Researcher: The target is a bacterial CBS domain-containing protein.

Target sequence: MLQRTSDLRSPLAARAGAPRSASPPPPSHGADMYKLPTVRQFMDRFVDTVPPDMDVLDAVDYLLAKRVTGVPVVTAPGEMVGILTETDCLKLLAKGADHDMPRGKVSDFMTVEIETIPSKMDIYYAAGIFLHANFRRLPVVDDGKLVGVITRFDILRAISGGLGRG

Starting minibinder: DDEYDEEDEEELKLIKQLFVKWLKNNPDYYKAFKKWLEKKGIGVDLGDPKDEDEIVEHIVEFFEEQWKKEQ

Structure prediction before any mutation:
Amino acid sequence: MLQRTSDLRSPLAARAGAPRSASPPPPSHGADMYKLPTVRQFMDRFVDTVPPDMDVLDAVDYLLAKRVTGVPVVTAPGEMVGILTETDCLKLLAKGADHDMPRGKVSDFMTVEIETIPSKMDIYYAAGIFLHANFRRLPVVDDGKLVGVITRFDILRAISGGLGRG
Amino acid sequence: DDEYDEEDEEELKLIKQLFVKWLKNNPDYYKAFKKWLEKKGIGVDLGDPKDEDEIVEHIVEFFEEQWKKEQ
């Protein structure tokens, strides 16, 4: 029985440690001396999402029940179009404290300027992104479609697993 | 919020420490990084623990540059 829906930080990828020390792969590009583990190898593919046309108050209830800081907003074909954040929910609830609760769809209230990374990015550059910009987790998006989520803890595990190269 | 900040700082510190340790334990990447530093004219003492934050900053730049070349 899976429990990932109650905690998006679930370590379902905990067993996806870095491989044993590996020789560089055969060259496939000009100066390809190094093949590094990728975000795909460590990301969580099971990501709770909400559709953009969902009633926003239902989505707030969903996000609060999941106790997460944000939930990706994804269309039926899989396109990531935003994130409904805890801050978005607080702004909406604050308006409801003074007036009738706002009505609308997730897409009316979500954050649309989102940072994402592609699944083929190496984990060491991804680590740099986490170090530079203080992200706790990032959606993994290939060609506009959500394919997973990678956390700072996933990065930590990936680097730690790489220390076994000896 | 404060709760997250404390956990964030510890995770970032660990990532930095393990990143440097990983690099030093991987001779191919360590040699490539040293060559990159030389090419950039950057003079840091990779063995000086007082320079860890500066070293990590350059490691990040090194991997960022490699990623951008592959795009």

Modeller: Nothing here is measured at the bench; all structures and changes in binding are computed.

Researcher: The binder's Tyr4, in the opening loop, rests against target Arg136. Does Tyr4Leu undermine what the starting design does well?

Modeller: No, it is predicted to build on it, and this candidate becomes the parent. Leu4 only grazes Arg136, so the ring seems dispensable, though the contacts don't explain the gain.

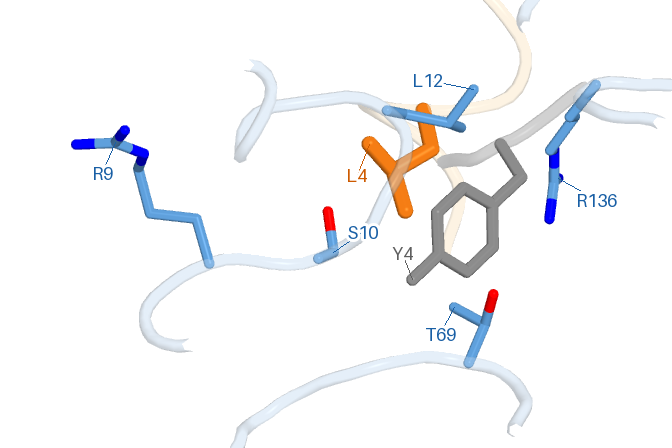
Tyr4Leu near target Arg136, with the old side chain gray, the new one orange and target residues blue. Dashes in these pictures mark polar contacts in a single prediction; a bond that most other predictions lack is treated as absent in the text.

Researcher: Binder Leu12, in the first helix, touches target Leu131 and Arg152. Would ordering Leu12Phe give me a better binder?

Modeller: No, a far worse one by prediction. No reliable placement on the target emerges. A rigid ring probably cannot fit where leucine does without displacing the helix.

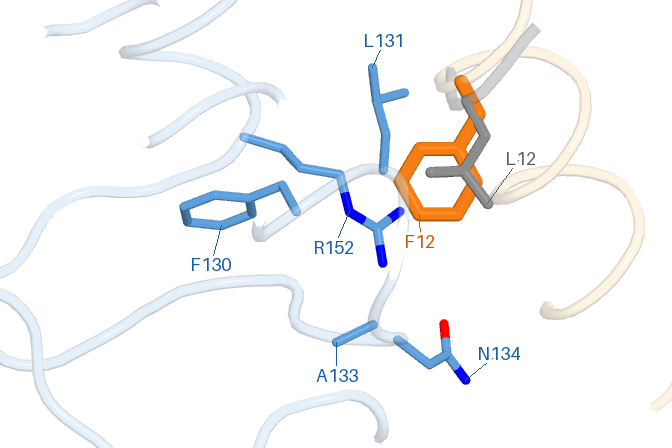
Leu12Phe beside target Phe130, Leu131, Asn134 and Arg152.

Researcher: Asp1, at the binder's tip, has no lasting contact. Does the Asp1Ser variant still hold onto the target as well as the parent?

Modeller: Yes, about as well in the model. Serine also stays free of the target, so the charge here probably matters little. The parent stays.

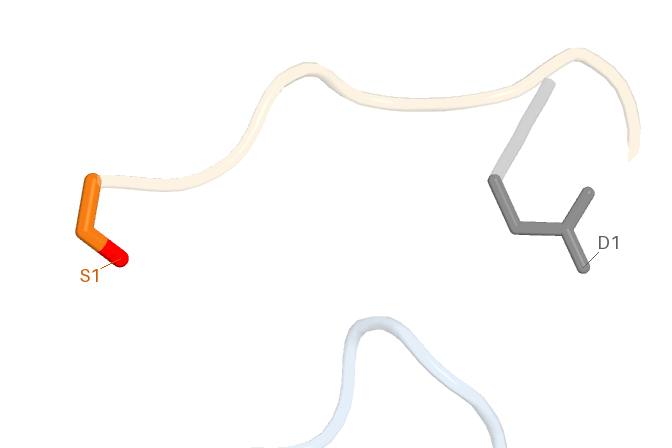
Asp1Ser, with no target residue close enough to draw.

Researcher: In the binder's first helix, Ile15 meets target Leu131, Arg152 and Leu156, while Lys21 meets target Leu163. Is Ile15Val/Lys21Met worth synthesizing for tighter binding?

Modeller: No, it is expected to bind far worse, with no dependable binding arrangement. Valine may leave a gap in the middle of a hydrophobic patch, but I can't separate that from the loss of lysine's charge.

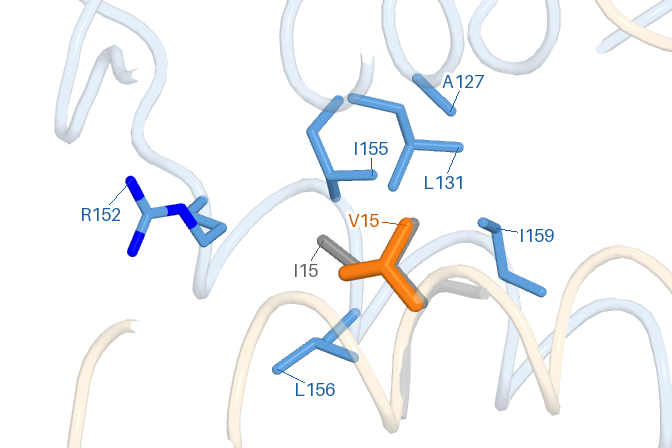
Ile15Val among target Leu131, Arg152, Ile155 and Leu156.

Researcher: Binder Leu14 touches target Leu156. In the third helix, Phe63 lies against target Leu36, Tyr124 and Tyr125, and Glu64 against that same Tyr125. What's the verdict on Leu14Phe/Phe63Leu/Glu64Phe?

Modeller: Unfavourable, with much weaker predicted binding and an uncertain position on the target. Removing the ring at 63 could loosen an aromatic cluster, or either added ring could crowd the interface.

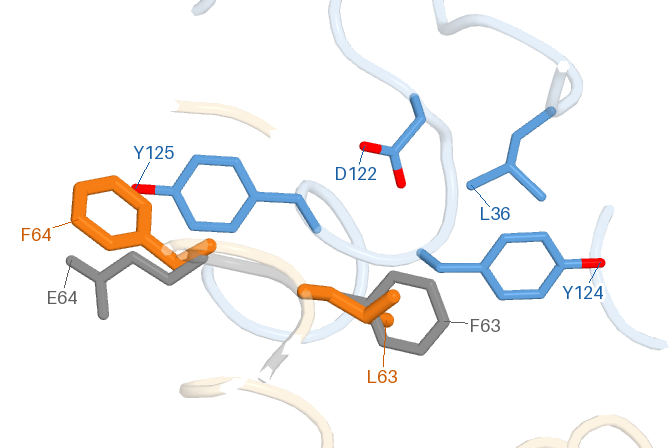
Phe63Leu and Glu64Phe near target Leu36, Tyr124 and Tyr125.

Researcher: How is binding affected by Leu14Asp alone, at that contact with target Leu156?

Modeller: Negatively, according to the prediction. Asp14 hardly reaches Leu156. A short, charged side chain likely covers this greasy spot poorly, and aspartate is also a weak helix former.

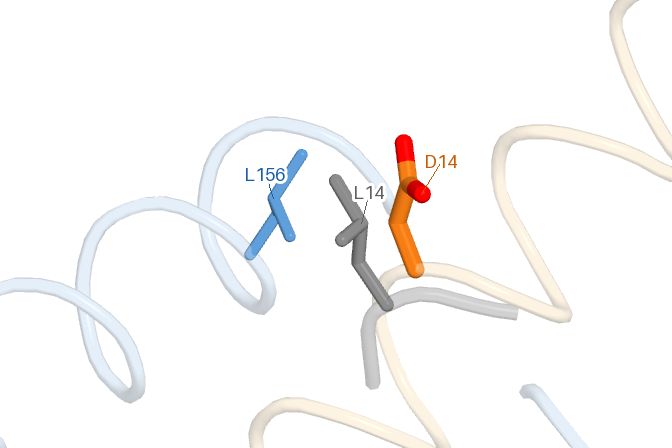
Leu14Asp next to target Leu156.

Researcher: Binder Phe19 contacts target Tyr124, Ala127 and Ile159; Lys21 contacts target Leu163; and Val60, in the third helix, contacts target Gly128 and His132. Does Phe19Glu/Lys21Ser/Val60Pro undermine the parent?

Modeller: Yes, severely in the model, which cannot settle on a complex. Glutamate would bring charge into a hydrophobic patch and proline could disrupt the helix, though no single mutation can be blamed.

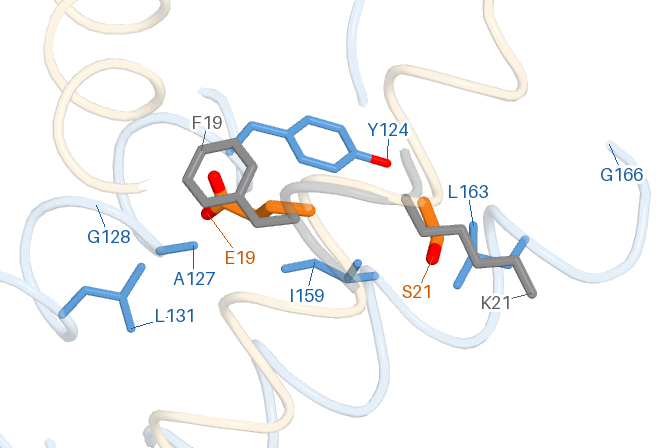
Phe19Glu and Lys21Ser with target Tyr124, Ala127, Ile159 and Leu163.

Researcher: Back at binder Leu4, which just brushes target Arg136, would ordering Leu4Ile get me a better binder?

Modeller: No, an equivalent one is predicted, so leucine stays. Ile4 leans on target Asn134, and binder Ala32 picks up target Met33. The loop seems to accept either aliphatic shape.

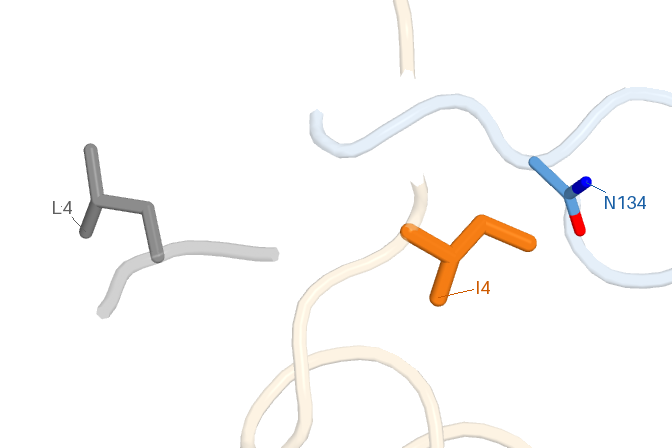
Leu4Ile beside target Asn134.

Researcher: Binder Phe63 sits among target Leu36, Tyr124 and Tyr125. Does the Phe63Trp variant hold on as well as the parent?

Modeller: No, it is modelled to hold far less well, without a trustworthy docking position. This lone mutation keeps an aromatic side chain, which suggests the site is particular about size and shape.

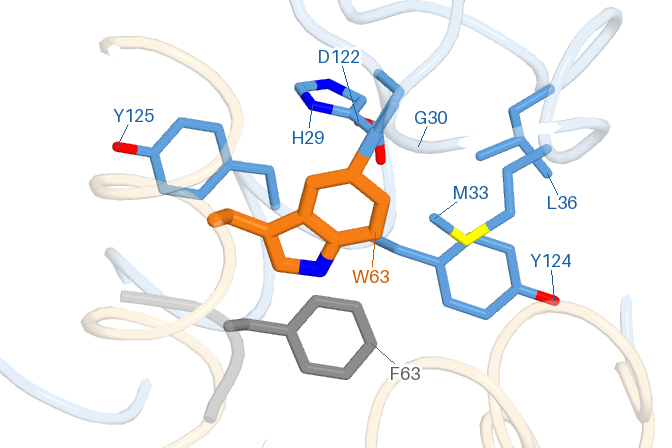
Phe63Trp among target Leu36, Asp122, Tyr124 and Tyr125.

Researcher: Binder Tyr29, in the second helix, touches target Leu36 and hydrogen-bonds to the backbone of target Tyr34. Lys21 and Phe63 have the contacts already described. Is Lys21Arg/Tyr29Phe/Phe63Tyr worth making?

Modeller: No, it probably binds far worse; the predicted complex is unreliable. Each mutation looks conservative, yet Phe29 lacks the hydroxyl for hydrogen bonding, and Tyr63 adds one in an apparently snug site. Their shares, and arginine's, are unresolved.

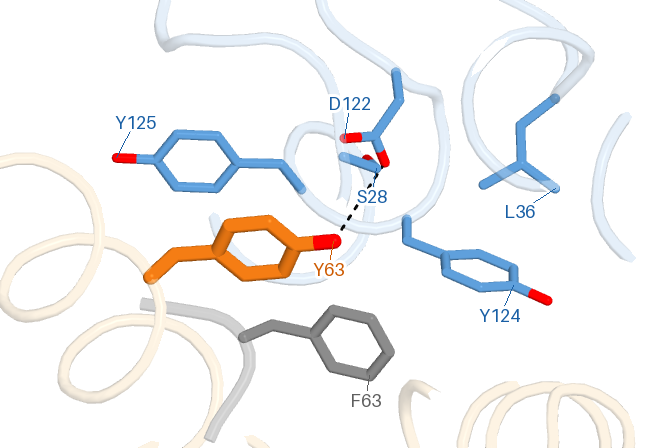
Phe63Tyr near target Leu36, Asp122, Tyr124 and Tyr125.

Researcher: Binder Trp67, in the third helix, spans target Pro118, Lys120, Met121 and Tyr125. What's the verdict on Leu14Ile/Phe63Glu/Trp67Met, which also alters the contacts with target Leu156 and the Leu36 site?

Modeller: Unfavourable, with a large predicted loss and no convincing bound structure. Removing two neighbouring rings and introducing a charge plausibly dismantles this helix's hydrophobic face, although Ile14 may contribute.

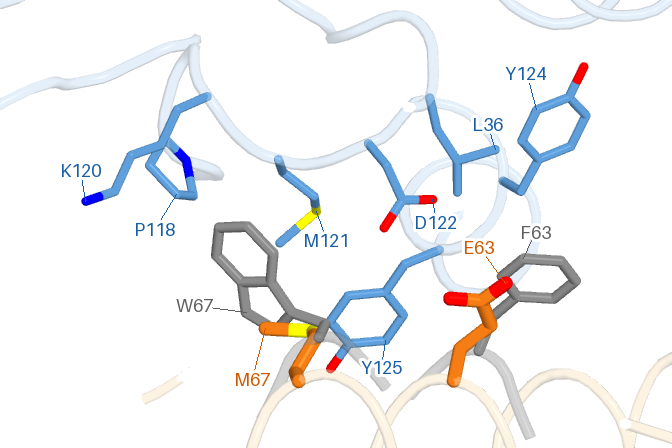
Trp67Met and Phe63Glu with target Leu36, Pro118, Met121, Tyr124 and Tyr125.

Researcher: Binder Glu64 lies along target Tyr125. How does Glu64Lys affect binding?

Modeller: Positively, in the prediction, and this is the new parent. Lys64 keeps the Tyr125 contact, so the contacts alone don't account for it. Lysine's long chain and positive charge may suit an aromatic neighbour, or ease repulsion within this acidic binder.

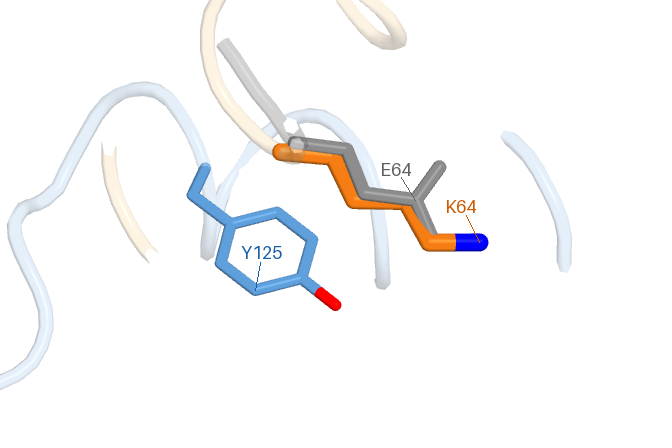
Glu64Lys against target Tyr125.

Researcher: Binder Asp28, in the second helix, skims target Gly30 and Ala31, while Glu70, near the binder's end, has no persistent partner. Does Asp28Phe/Glu70Ser undermine the parent?

Modeller: No, it improves predicted binding, and both mutations carry forward. Phe28 meets target Met33 and Ser70 remains free, while binder Asp5 loses its salt bridge to target Arg136. The new hydrophobic contact may help, but so might shedding two negative charges.

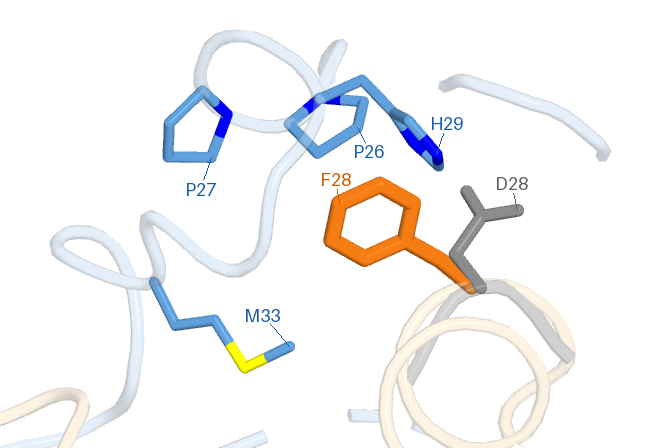
Asp28Phe near target Pro26, Pro27, His29 and Met33.

Researcher: Binder Asp1 is still free, Leu18 touches target Ser160, and Phe19 touches target Tyr124, Ala127 and Ile159. Would ordering Asp1Ser/Leu18Glu/Phe19Leu give me a better binder?

Modeller: Yes, a better one is expected, and it becomes the parent. The binder shifts: Glu18 lies against target Leu156 and Ile159, and Leu19 keeps only Tyr124. Binder Asp5 regains its salt bridge and Glu11 reaches target Phe153, while binder Lys21 and Trp22 leave target Leu163, with Trp22 also leaving target Gly162.

Asp1Ser was neutral earlier, so I suspect the other two reseat the first helix. A smaller hydrophobe at 19 may allow that, but neither is tested alone.

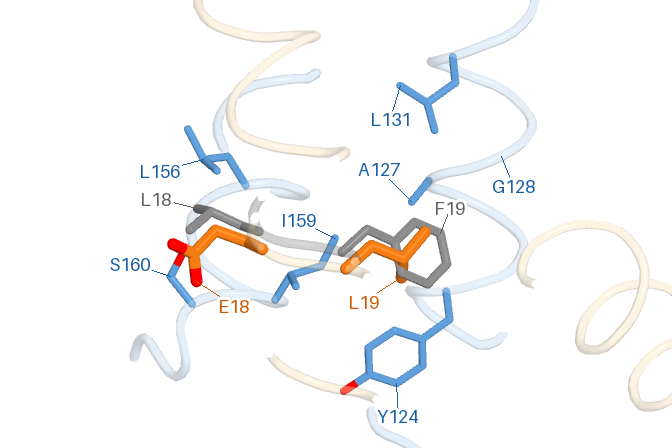
Phe19Leu and Leu18Glu with target Tyr124, Ala127, Leu156, Ile159 and Ser160.

Researcher: Binder Asp2 makes a backbone hydrogen bond to target Asn134, Asp8 forms salt bridges with target Arg136 and Arg152, and Leu12 touches target Leu131 and Arg152. Does Asp2His/Asp8Asn/Leu12Tyr hold on as well as the parent?

Modeller: No, it is predicted to hold less well. The binder moves, and His2 touches target Phe135. Tyr12 keeps leucine's partners and adds hydrogen bonds to target Phe130, Asn134 and Phe135, mostly through their backbone.

However, Asn8 touches Arg152 without either salt bridge. Also gone are binder Asp5's salt bridge, Glu11's contact with target Phe153 and binder Glu57's hydrogen bond to target His132. The added contacts apparently cannot repay the lost charge pairing, and a ring at 12 may again displace the helix.

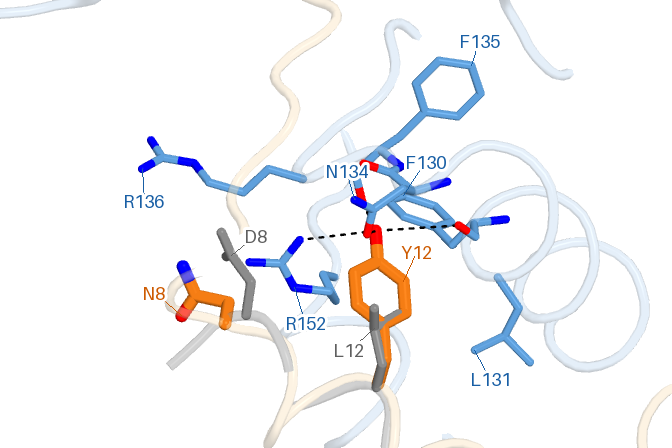
Leu12Tyr and Asp8Asn among target Phe130, Leu131, Asn134, Arg136 and Arg152.

Researcher: In the current parent, binder Phe28 rests against target Tyr34. Is Phe28Val worth synthesizing for tighter binding?

Modeller: Probably not; predicted binding looks unchanged, so phenylalanine stays. After a shift, Val28 touches target Met33 and Tyr34, binder Ala32 also meets Met33, and binder Val60 meets target His132. A smaller hydrophobe seems sufficient here.

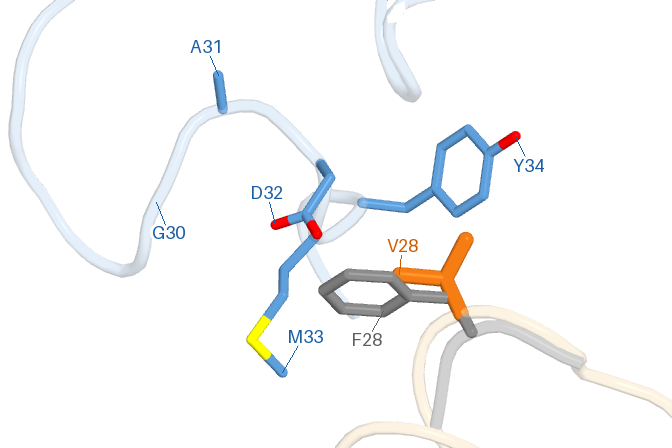
Phe28Val beside target Met33 and Tyr34.

Researcher: Which design comes out best overall?

Modeller: The one carrying Asp1Ser/Tyr4Leu/Leu18Glu/Phe19Leu/Asp28Phe/Glu64Lys/Glu70Ser. It is predicted to bind far better than the start, with a confidently modelled interface.

Final sequence: SDELDEEDEEELKLIKQELVKWLKNNPFYYKAFKKWLEKKGIGVDLGDPKDEDEIVEHIVEFFKEQWKKSQ

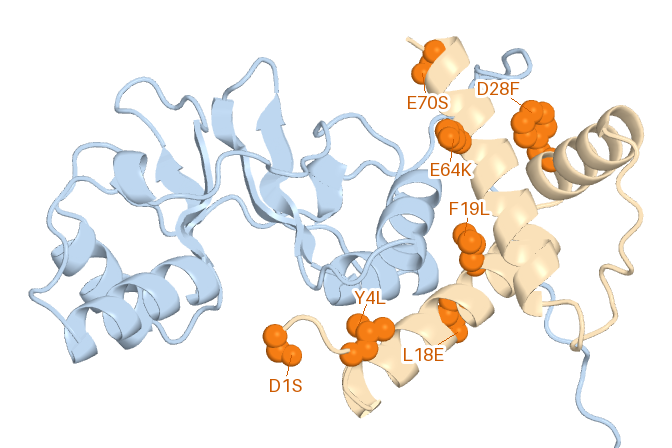
The final complex, with the target pale blue, the binder pale orange and side chains that differ from the start as orange spheres.

Researcher: What does this target want from a binder?

Modeller: The predictions favour acidic residues at binder positions 5, 8 and 11, facing target Arg136 and Arg152, beside aliphatic Leu12, Leu14 and Ile15 covering target Leu131 and Leu156. Around target Leu36, Tyr124 and Tyr125, they favour keeping the binder's aromatic group of Trp22, Tyr29, Phe63 and Trp67. Of those, only Phe63 is tested alone, and every candidate replacing it fares far worse.

Leucine or isoleucine suits binder position 4, phenylalanine or valine suits 28, and lysine is preferred to glutamate at 64. Glu18 with Leu19 works in combination. The predictions argue against rings at 12, aspartate at 14 and tryptophan at 63. Less certainly, since these come bundled with other mutations, they discourage neutralizing Asp8, shrinking Ile15, placing a charge at 19 or putting proline in the third helix.